Biochemist: How does an antibody grip a surface of strands and loops where greasy tryptophans, leucine and proline lie among charged side chains that prefer water? That is the problem posed by the Ig-like C1-type domain of human MHC class I polypeptide-related sequence A.

The target is: PMVNVTRSEASEGNITVTCRASGFYPWNITLSWRQDGVSLSHDTQQWGDVLPDGNGTYQTWVATRICQGEEQRFTCYMEHSGNHSTHPVP

The starting Fv is: VH: QVQLVQSGAEVKKPGSSVKVSCKASGGSFSNATVHWVRQAPGQGLEWIGRIIPSNDYTNYNQKFKGRATITADKSTSTAYMELSSLRSEDTAVYYCARFEVAGHELESYWGQGTLVTVSS VL: QIQLTQSPSSLSASVGDRVTITCSASSSIFGAYWYQQKPGKAPKAWIYYTSELFSGVPSRFSGSGSGTDYTLTISSLQPEDFATYYCQQEYLGDYTFGGGTKVEIK

Predicted starting complex, target first:
């Protein structure tokens, strides 16, 4: 899967970081945010539906809010078809 | 083919609770997302919340936080929506909608609707 | 919470007309879903992810948009297309509906 991490402009010292996975098949995927290598609780994250993208593959996303300046503590964890990867905030 | 069958119509008093069920026949429940939507008489659609049954992740319309609870039982392929502290303005038809990824397509299935009437 | 405004609230059109319905969000969203509903019936999901058709939806329907502004277009209106259409936003786990647009026979 292709993974792209984006960040919003700051609001009151916080930013929203969004991790988008695309181009994957089959549709089953795990996508979550981690802080210092530890998965964030469900309450602090928002997930999109897994949706077909019209190209025979799927896409989805996960987002969370973090404090501006702490980006290096956060990674997006992706697991698909027995493989996994981590993706830092740019 | 997936069919969604909802529990029957209910008449409730203000202050009580209602729990509407939505049972799927056929298809895999674990690869679906279930949304709950209501429609008051003569009004538009109002989103209540959704559940991803594979991990029990839920989201709610902020209007209903504290009053709505959505759950799923994968073993019976049944989703539930419970609404507490009922008021007359909660009178509506309540729908479950299941979005299911099948191959390269997104399919949707809707229950028949459950009329909940709140009156004294 | 993001507010959605659909325009127009109703319209009258003839078979064969090109119809455009708009949905404007109070702030940027990830995308829009569209639904069709006929009186006395459950809604039907029509478009997801702004422009993708659900299975079985006729190709005369299309969706587009980004940011705050989204549209549903019917290229050549057919008798079975007279219905109420709802947009629904998707942003950070919020899936609220617009107020609907009723498409009626002229």
């Amino acid at each position: 899967p292709m993974v792209n991490v984006t960040r919003s402009e700051a609001s009151e010292g916080n930013i929203t970081v969004t991790c988008r996975a695309s181009g994957f098949y089959p549709w089953n995927i795990t996508l979550s945010w981690r802080q210092d290598g530890v998965s964030l609780s469900h309450d602090t994250q928002q997930w999109g539906d897994v949706l077909p993208d019209g190209n025979g593959t799927y896409q989805t996303w996960v987002a969370t809010r973090i404090c501006q300046g702490e980006e290096q503590r956060f990674t997006c964890y992706m697991e698909h078809s027995g493989n996994h990867s981590t993706h830092p905030v740019p | 083919q997936v069919q969604l069958v909802q529990s029957g119509a209910e008449v409730k008093k203000p202050g009580s609770s209602v729990k509407v069920s939505c049972k799927a026949s056929g298809g895999s429940f674990s690869n679906a997302t279930v949304h709950w939507v209501r429609q008051a008489p003569g009004q538009g659609l109002e989103w209540i919340g959704r559940i991803i049954p594979s991990n029990d992740y839920t989201n709610y319309n902020q209007k209903f936080k504290g009053r709505a609870t959505i759950t799923a039982d994968k073993s019976t392929s049944t989703a539930y929506m419970e609404l507490s502290s009922l008021r007359s303005e909660d009178t509506a038809v309540y729908y479950c909608a299941r979005f299911e990824v099948a191959g390269h397509e997104l399919e949707s299935y809707w229950g028949q609707g459950t009329l909940v009437t709140v009156s004294s | 919470q993001i507010q959605l405004t659909q325009s127009p609230s109703s319209l009258s059109a003839s078979v064969g007309d090109r119809v455009t319905i708009t949905c404007s969000a109070s702030s940027s969203i990830f995308g829009a879903y569209w639904y069709q509903q006929k009186p006395g019936k459950a809604p039907k999901a029509w478009i997801y992810y702004t422009s993708e058709l659900f299975s079985g939806v006729p190709s005369r329907f299309s969706g587009s948009g980004s940011g705050t502004d989204y549209t549903l277009t019917i290229s050549s209106l057919q008798p079975e297309d007279f219905a109420t259409y709802y947009c629904q936003q998707e942003y950070l786990g919020d899936y609220t509906f617009g107020g609907g647009t009723k498409v009626e026979i002229k």

Structural biologist: Both the structures and the outcomes here are computed, not measured. H: and L: mark the binder's heavy and light chains, target residues have no prefix, and numbering is sequential along each chain. Each mutant is made from the best design so far, the reference, and compared with it.

Biochemist: L:Y49 in CDR-L2 rests on Q59, while L:G93 in CDR-L3 grazes Q46 and W61. Would you expect L:Y49Q with L:G93W to loosen the binder's hold?

Structural biologist: Yes, the predicted hold loosens. No reliable pose emerges, so it is only an inference that tryptophan crowds the space beside W61.

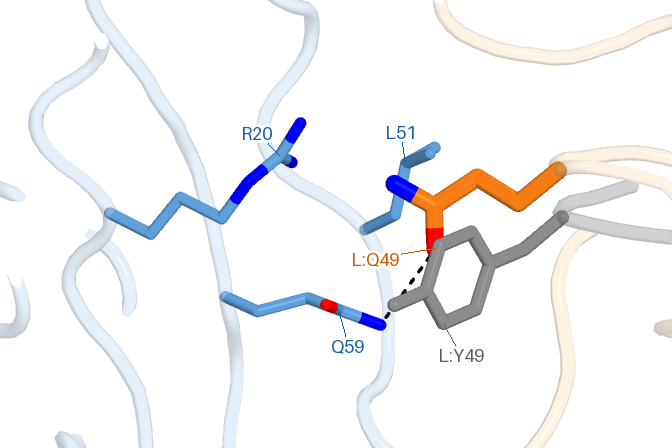
L:Y49Q is shown near R20, L51 and Q59, with the old side chain gray, the new one orange and target residues blue. Only one of the repeated predictions is pictured each time, with dashes for its possible hydrogen bonds; only those that persist from model to model count as bonds in the text.

Biochemist: H:N31 in CDR-H1 touches W27. H:H104 in CDR-H3 meets Y25 and G56, hydrogen-bonding to the latter's backbone. Does H:N31S with H:H104Q disrupt association?

Structural biologist: Yes, modelled association is disrupted. Both replacements may offer less packing surface, but their placement is uncertain.

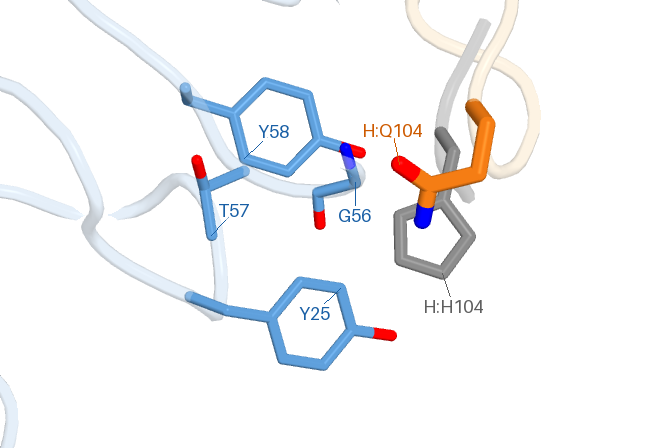
H:H104Q is shown with Y25, G56 and Y58.

Biochemist: The backbone of H:G103 hydrogen-bonds to Y58, and L:L92 leans on T16. Is the H:G103I, L:L92Y mutant going to bind worse?

Structural biologist: Yes, it is predicted to, with no dependable geometry. Branched isoleucine may resist a loop shape that glycine allows, or tyrosine may fit poorly.

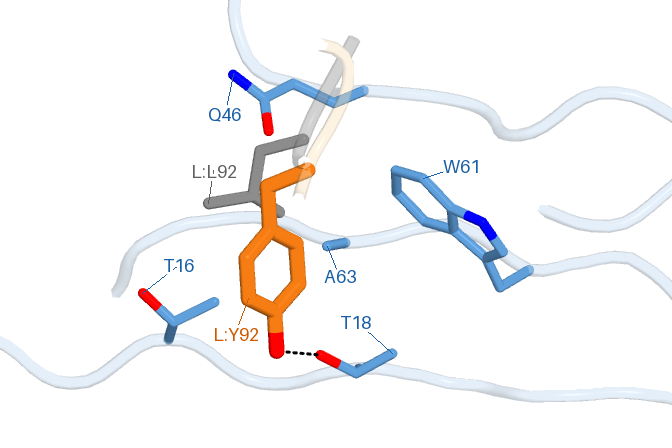
L:L92Y is shown with T16, T18 and W61.

Biochemist: H:T33 sits against D49, and L:Y33 in CDR-L1 brushes D49 and L51. True or false: with H:T33N and L:Y33F, binding falls below the reference.

Structural biologist: True, computed binding is weaker. The contacts are unresolved, and either threonine's branched shape or tyrosine's hydroxyl could be missed.

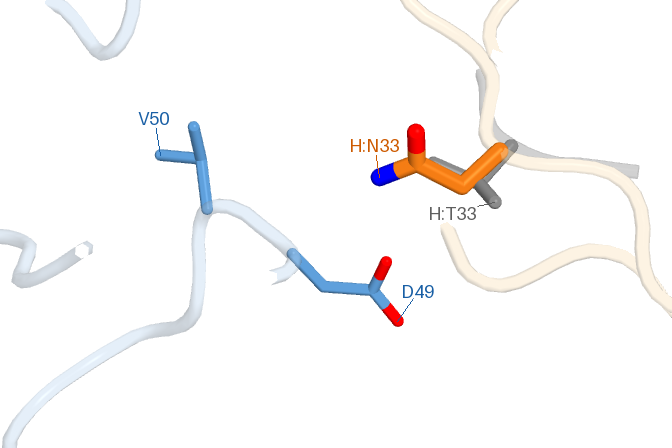
H:T33N is shown with D49 and V50.

Biochemist: H:H104 contacts Y25 and G56, and L:E52 in CDR-L2 lies against D53. Assess whether H:H104D with L:E52I damages binding.

Structural biologist: It doesn't; predicted binding improves slightly, and this becomes the reference. H:D104 only skims P52, G56 and Y58, L:I52 keeps the D53 contact, and H:V101 gains packing on P52. Removing a negative charge beside D53 may help, though neither change is isolated.

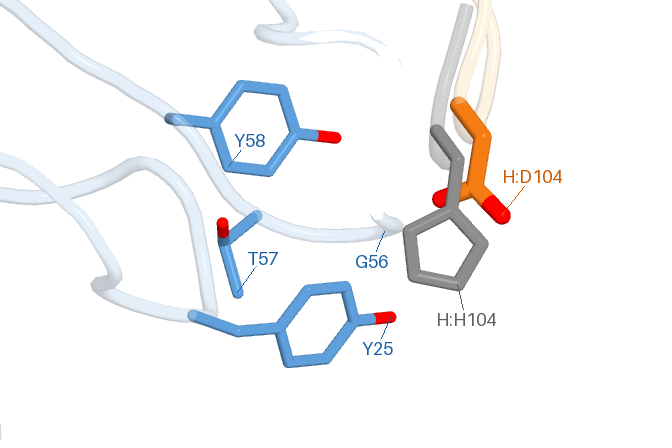
H:H104D is shown with Y25, G56 and Y58.

Biochemist: L:F30 in CDR-L1 packs against W61, while L:Y91 has no lasting target contact. Would you expect L:F30D with L:Y91N to loosen the hold?

Structural biologist: Yes, the modelled hold loosens, and no clear pose explains it. L:Y91 might support its own loop, so I cannot simply blame L:F30D.

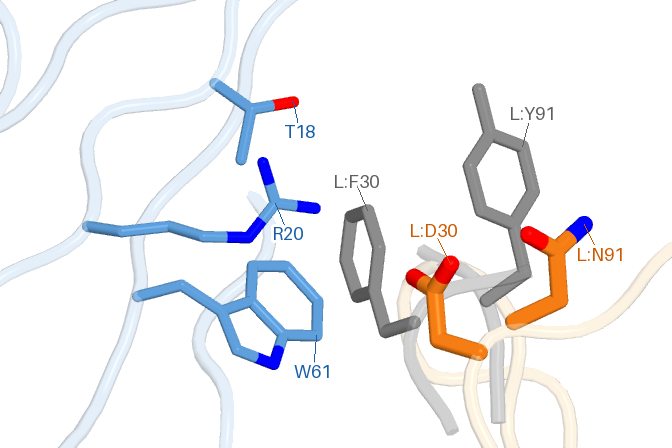
L:F30D and L:Y91N are shown with T18, R20 and W61.

Biochemist: H:Y57 in CDR-H2 covers H42, Q46 and W47 and hydrogen-bonds to the Q45 backbone; L:L92 touches T16. Does H:Y57M with L:L92Q disrupt association?

Structural biologist: Yes, severely, in the prediction. The new arrangement is uncertain, but flexible methionine probably substitutes poorly for a broad ring, and glutamine makes a nonpolar contact polar.

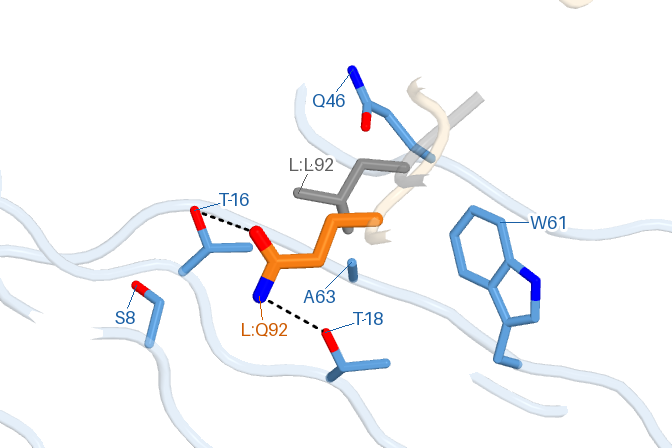
L:L92Q is shown with T16, T18 and W61.

Biochemist: L:Y33 grazes L51, and L:Y49 meets Q59. Is the L:Y33K, L:Y49F mutant going to bind worse?

Structural biologist: Yes, far worse by computation. Without a trustworthy pose, I can only suspect that lysine's charge is costly beside nonpolar L51.

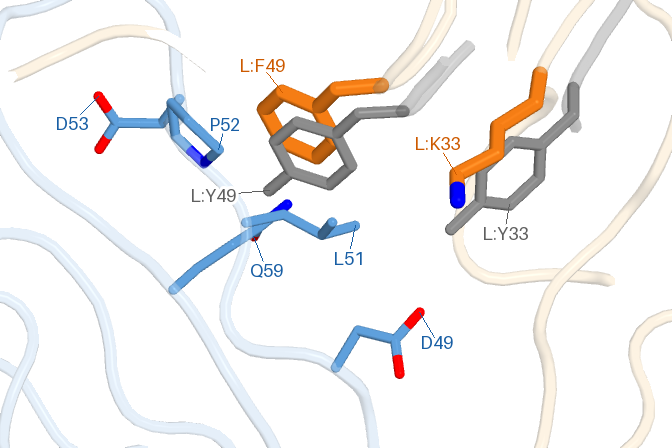
L:Y49F and L:Y33K are shown with D49, L51 and Q59.

Biochemist: H:E105 just reaches P52, as L:Y33 does L51. True or false: with H:E105R and L:Y33M, the binder no longer matches the reference.

Structural biologist: True, it is expected to bind far less well. The structure is unsettled, and either the charge reversal in CDR-H3 or the lost ring could be responsible.

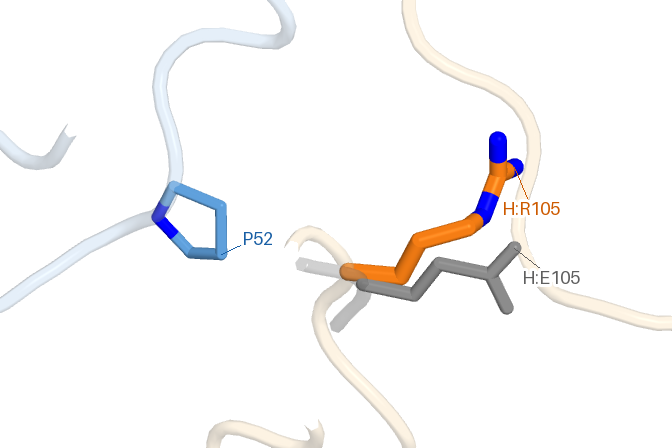
H:E105R is shown with P52.

Biochemist: H:D104 skims P52, G56 and Y58, and L:F30 rests on W61. Assess whether H:D104H with L:F30E damages binding.

Structural biologist: It does; predicted binding suffers slightly. Neither new side chain is placed reliably, so the contacts offer no explanation.

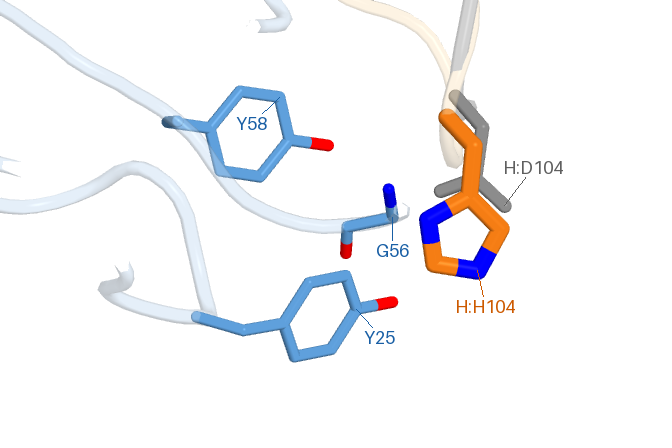
H:D104H is shown with Y25, G56 and Y58.

Biochemist: W61 receives packing from L:F30 and a hydrogen bond from L:E90 in CDR-L3. Would you expect L:F30D with L:E90D to loosen the hold?

Structural biologist: Yes, the computed hold loosens. Altering both partners of W61 together may be costly, though the geometry remains unclear.

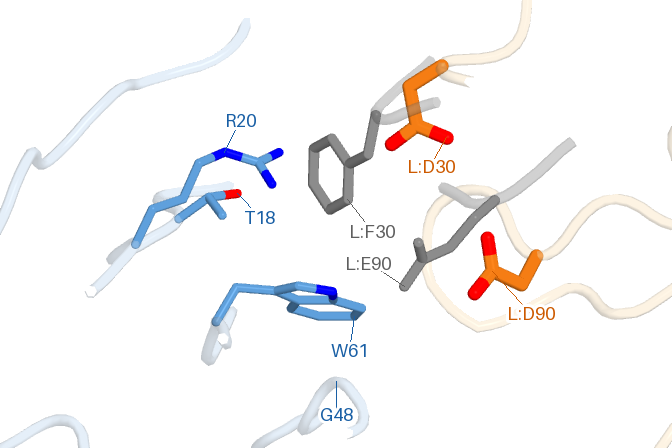
L:F30D and L:E90D are shown with R20, G48 and W61.

Biochemist: H:R50 in CDR-H2 forms a salt bridge with D49 and hydrogen-bonds to the W47 backbone; L:L92 meets T16. Does H:R50N with L:L92E disrupt association?

Structural biologist: Yes, predicted association is badly disrupted, with no convincing pose. Asparagine lacks arginine's charge and reach, which probably matters, although the added glutamate may also hurt.

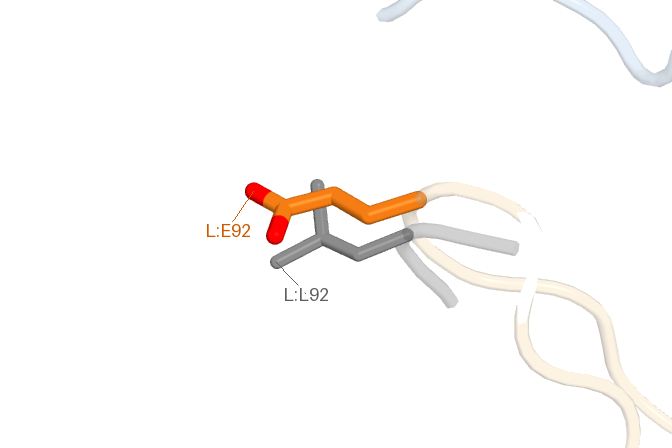
L:L92E is shown with the old binder laid onto the new pose and no target residue close enough to draw.

Biochemist: H:T33 contacts D49, and L:Y49 contacts Q59. Is the H:T33V, L:Y49L mutant going to bind worse?

Structural biologist: No, it is predicted to bind better, and it becomes the reference. H:V33 still meets D49, while L:L49 reaches L51 as well as Q59. Valine preserves threonine's branched shape, and leucine plausibly suits greasy L51, but I cannot divide the credit.

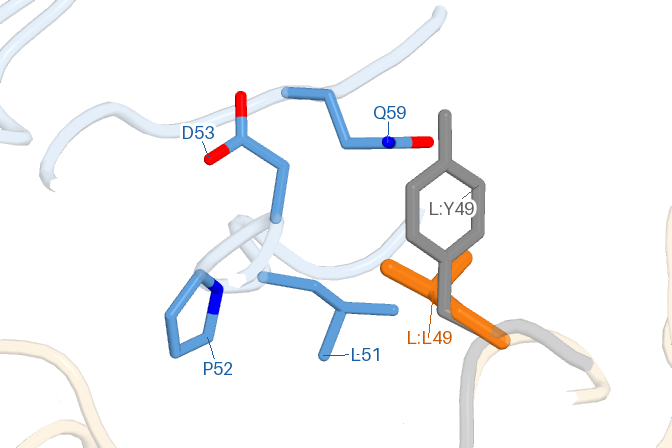
L:Y49L is shown with L51, P52 and Q59.

Biochemist: H:L106 in CDR-H3 now lies on L51 and P52, and L:F30 on R20 and W61. True or false: with H:L106F and L:F30S, binding falls below the reference.

Structural biologist: True, modelled binding is weaker. H:F106 keeps the same partners, but L:S30 merely brushes R20. The H:N55 backbone gains a hydrogen bond to H42, while those from H:Y57 to Q45 and L:E90 to W61 disappear, as does L:L92 packing on T16. Serine probably gives too little in exchange for the ring.

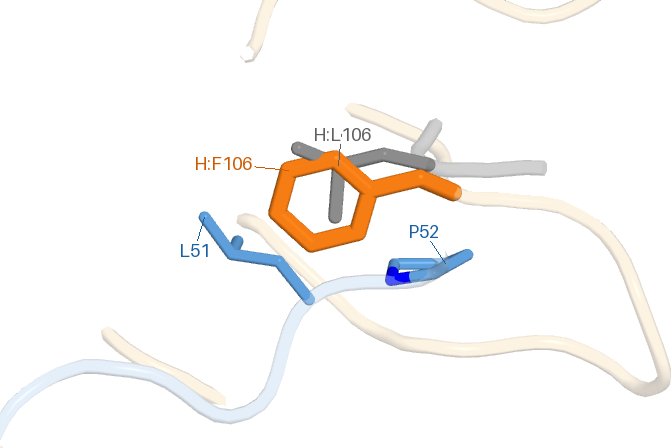
H:L106F is shown with L51 and P52.

Biochemist: H:L106 covers L51 and P52, and L:L92 touches T16. Assess whether H:L106E with L:L92S damages binding.

Structural biologist: It does; computed binding suffers greatly. The pose is doubtful, but both leucines turn polar, and burying a carboxylate against leucine and proline is likely expensive.

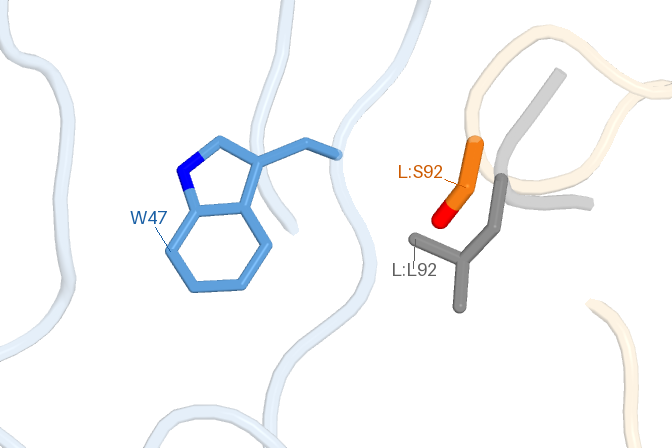
L:L92S is shown with W47, the old binder laid onto the new pose.

Biochemist: H:D104 grazes P52 and G56, and L:I52 lies against D53. Would you expect the reversions H:D104H and L:I52E to loosen the hold?

Structural biologist: No, the predicted hold is about unchanged, and the reference stays. H:H104 regains packing on Y25 and G56, and L:E52 still meets D53. The earlier benefit of this pair therefore looks marginal.

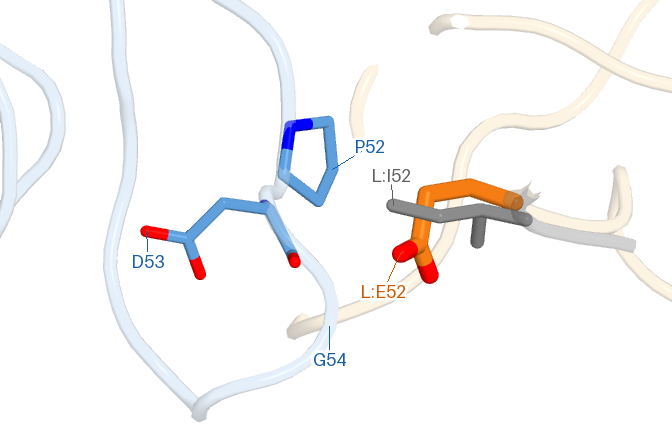
L:I52E is shown with P52, D53 and G54.

Biochemist: H:N55 in CDR-H2 scarcely reaches H42, while L:F30 rests on R20 and W61. Does H:N55I with L:F30D disrupt association?

Structural biologist: No, predicted association is strongly promoted, making this the reference. H:I55 packs against W47 and hydrogen-bonds through its backbone to H42, and L:D30 forms a salt bridge with R20. These gains seem to outweigh the lost hydrogen bonds from H:Y57 to Q45 and L:E90 to W61. L:F30D also appears in earlier losing mutants, so its value may depend on the accompanying changes.

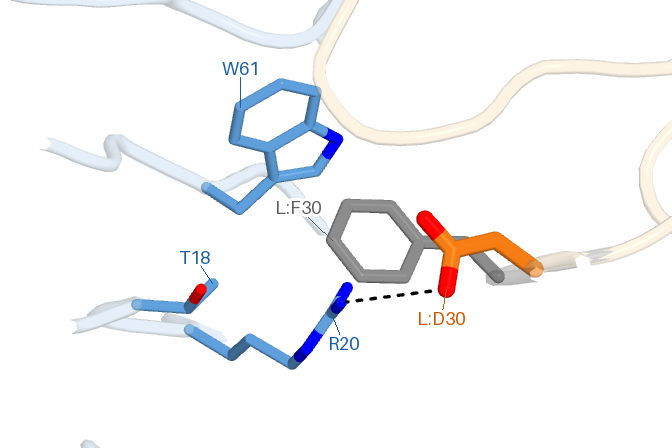
L:F30D is shown with T18, R20 and W61.

Biochemist: H:Y57 now covers Q46 and W47, and L:Y95 in CDR-L3 brushes D49. Is the H:Y57N, L:Y95H mutant going to bind worse?

Structural biologist: Yes, far worse in the prediction. H:N57 retains only W47, and L:H95 makes no persistent contact. A new hydrogen bond from H:N59 to Q46 apparently cannot make up for the two tyrosines.

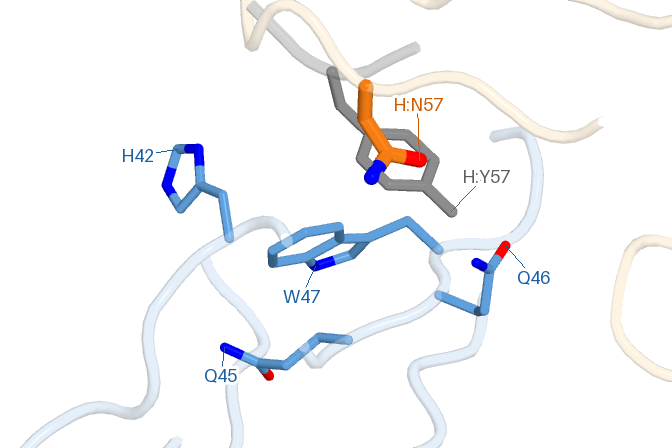
H:Y57N is shown with H42, Q45, Q46 and W47.

Biochemist: Which design is best overall?

Structural biologist: The one carrying H:T33V, H:N55I, H:H104D, L:F30D, L:Y49L and L:E52I. It is predicted to bind far better than the start, with moderate confidence in its interface.

Its sequence is: VH: QVQLVQSGAEVKKPGSSVKVSCKASGGSFSNAVVHWVRQAPGQGLEWIGRIIPSIDYTNYNQKFKGRATITADKSTSTAYMELSSLRSEDTAVYYCARFEVAGDELESYWGQGTLVTVSS VL: QIQLTQSPSSLSASVGDRVTITCSASSSIDGAYWYQQKPGKAPKAWIYLTSILFSGVPSRFSGSGSGTDYTLTISSLQPEDFATYYCQQEYLGDYTFGGGTKVEIK

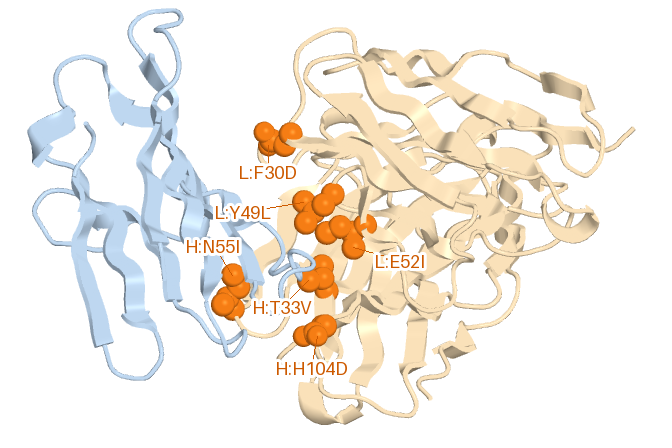
The final complex is shown with the target pale blue, the binder pale orange and side chains that differ from the start as orange spheres.

Biochemist: What does this target want from a binder?

Structural biologist: The changes come in pairs, so individual preferences are inferences. The predictions favor nonpolar cover for two patches. Around W47, that means aliphatic H:I55 and aromatic H:Y57. Over L51 and P52, it means H:V101, H:L106, L:L49 and the framework residue L:Y48.

They also favor complementary charges, with H:R50 facing D49 and, at least alongside H:I55, L:D30 facing R20. Small, branched H:V33 fits against D49, H:G103 offers its backbone to Y58, and L:L92 covers T16, with every mutant that replaces this leucine faring worse. Positions H:104 and L:52 look more tolerant.

The predictions argue against putting charge beside L51 and P52, giving up the arginine at H:50, or replacing the tyrosines at H:57 and L:33, even though the latter only grazes the target.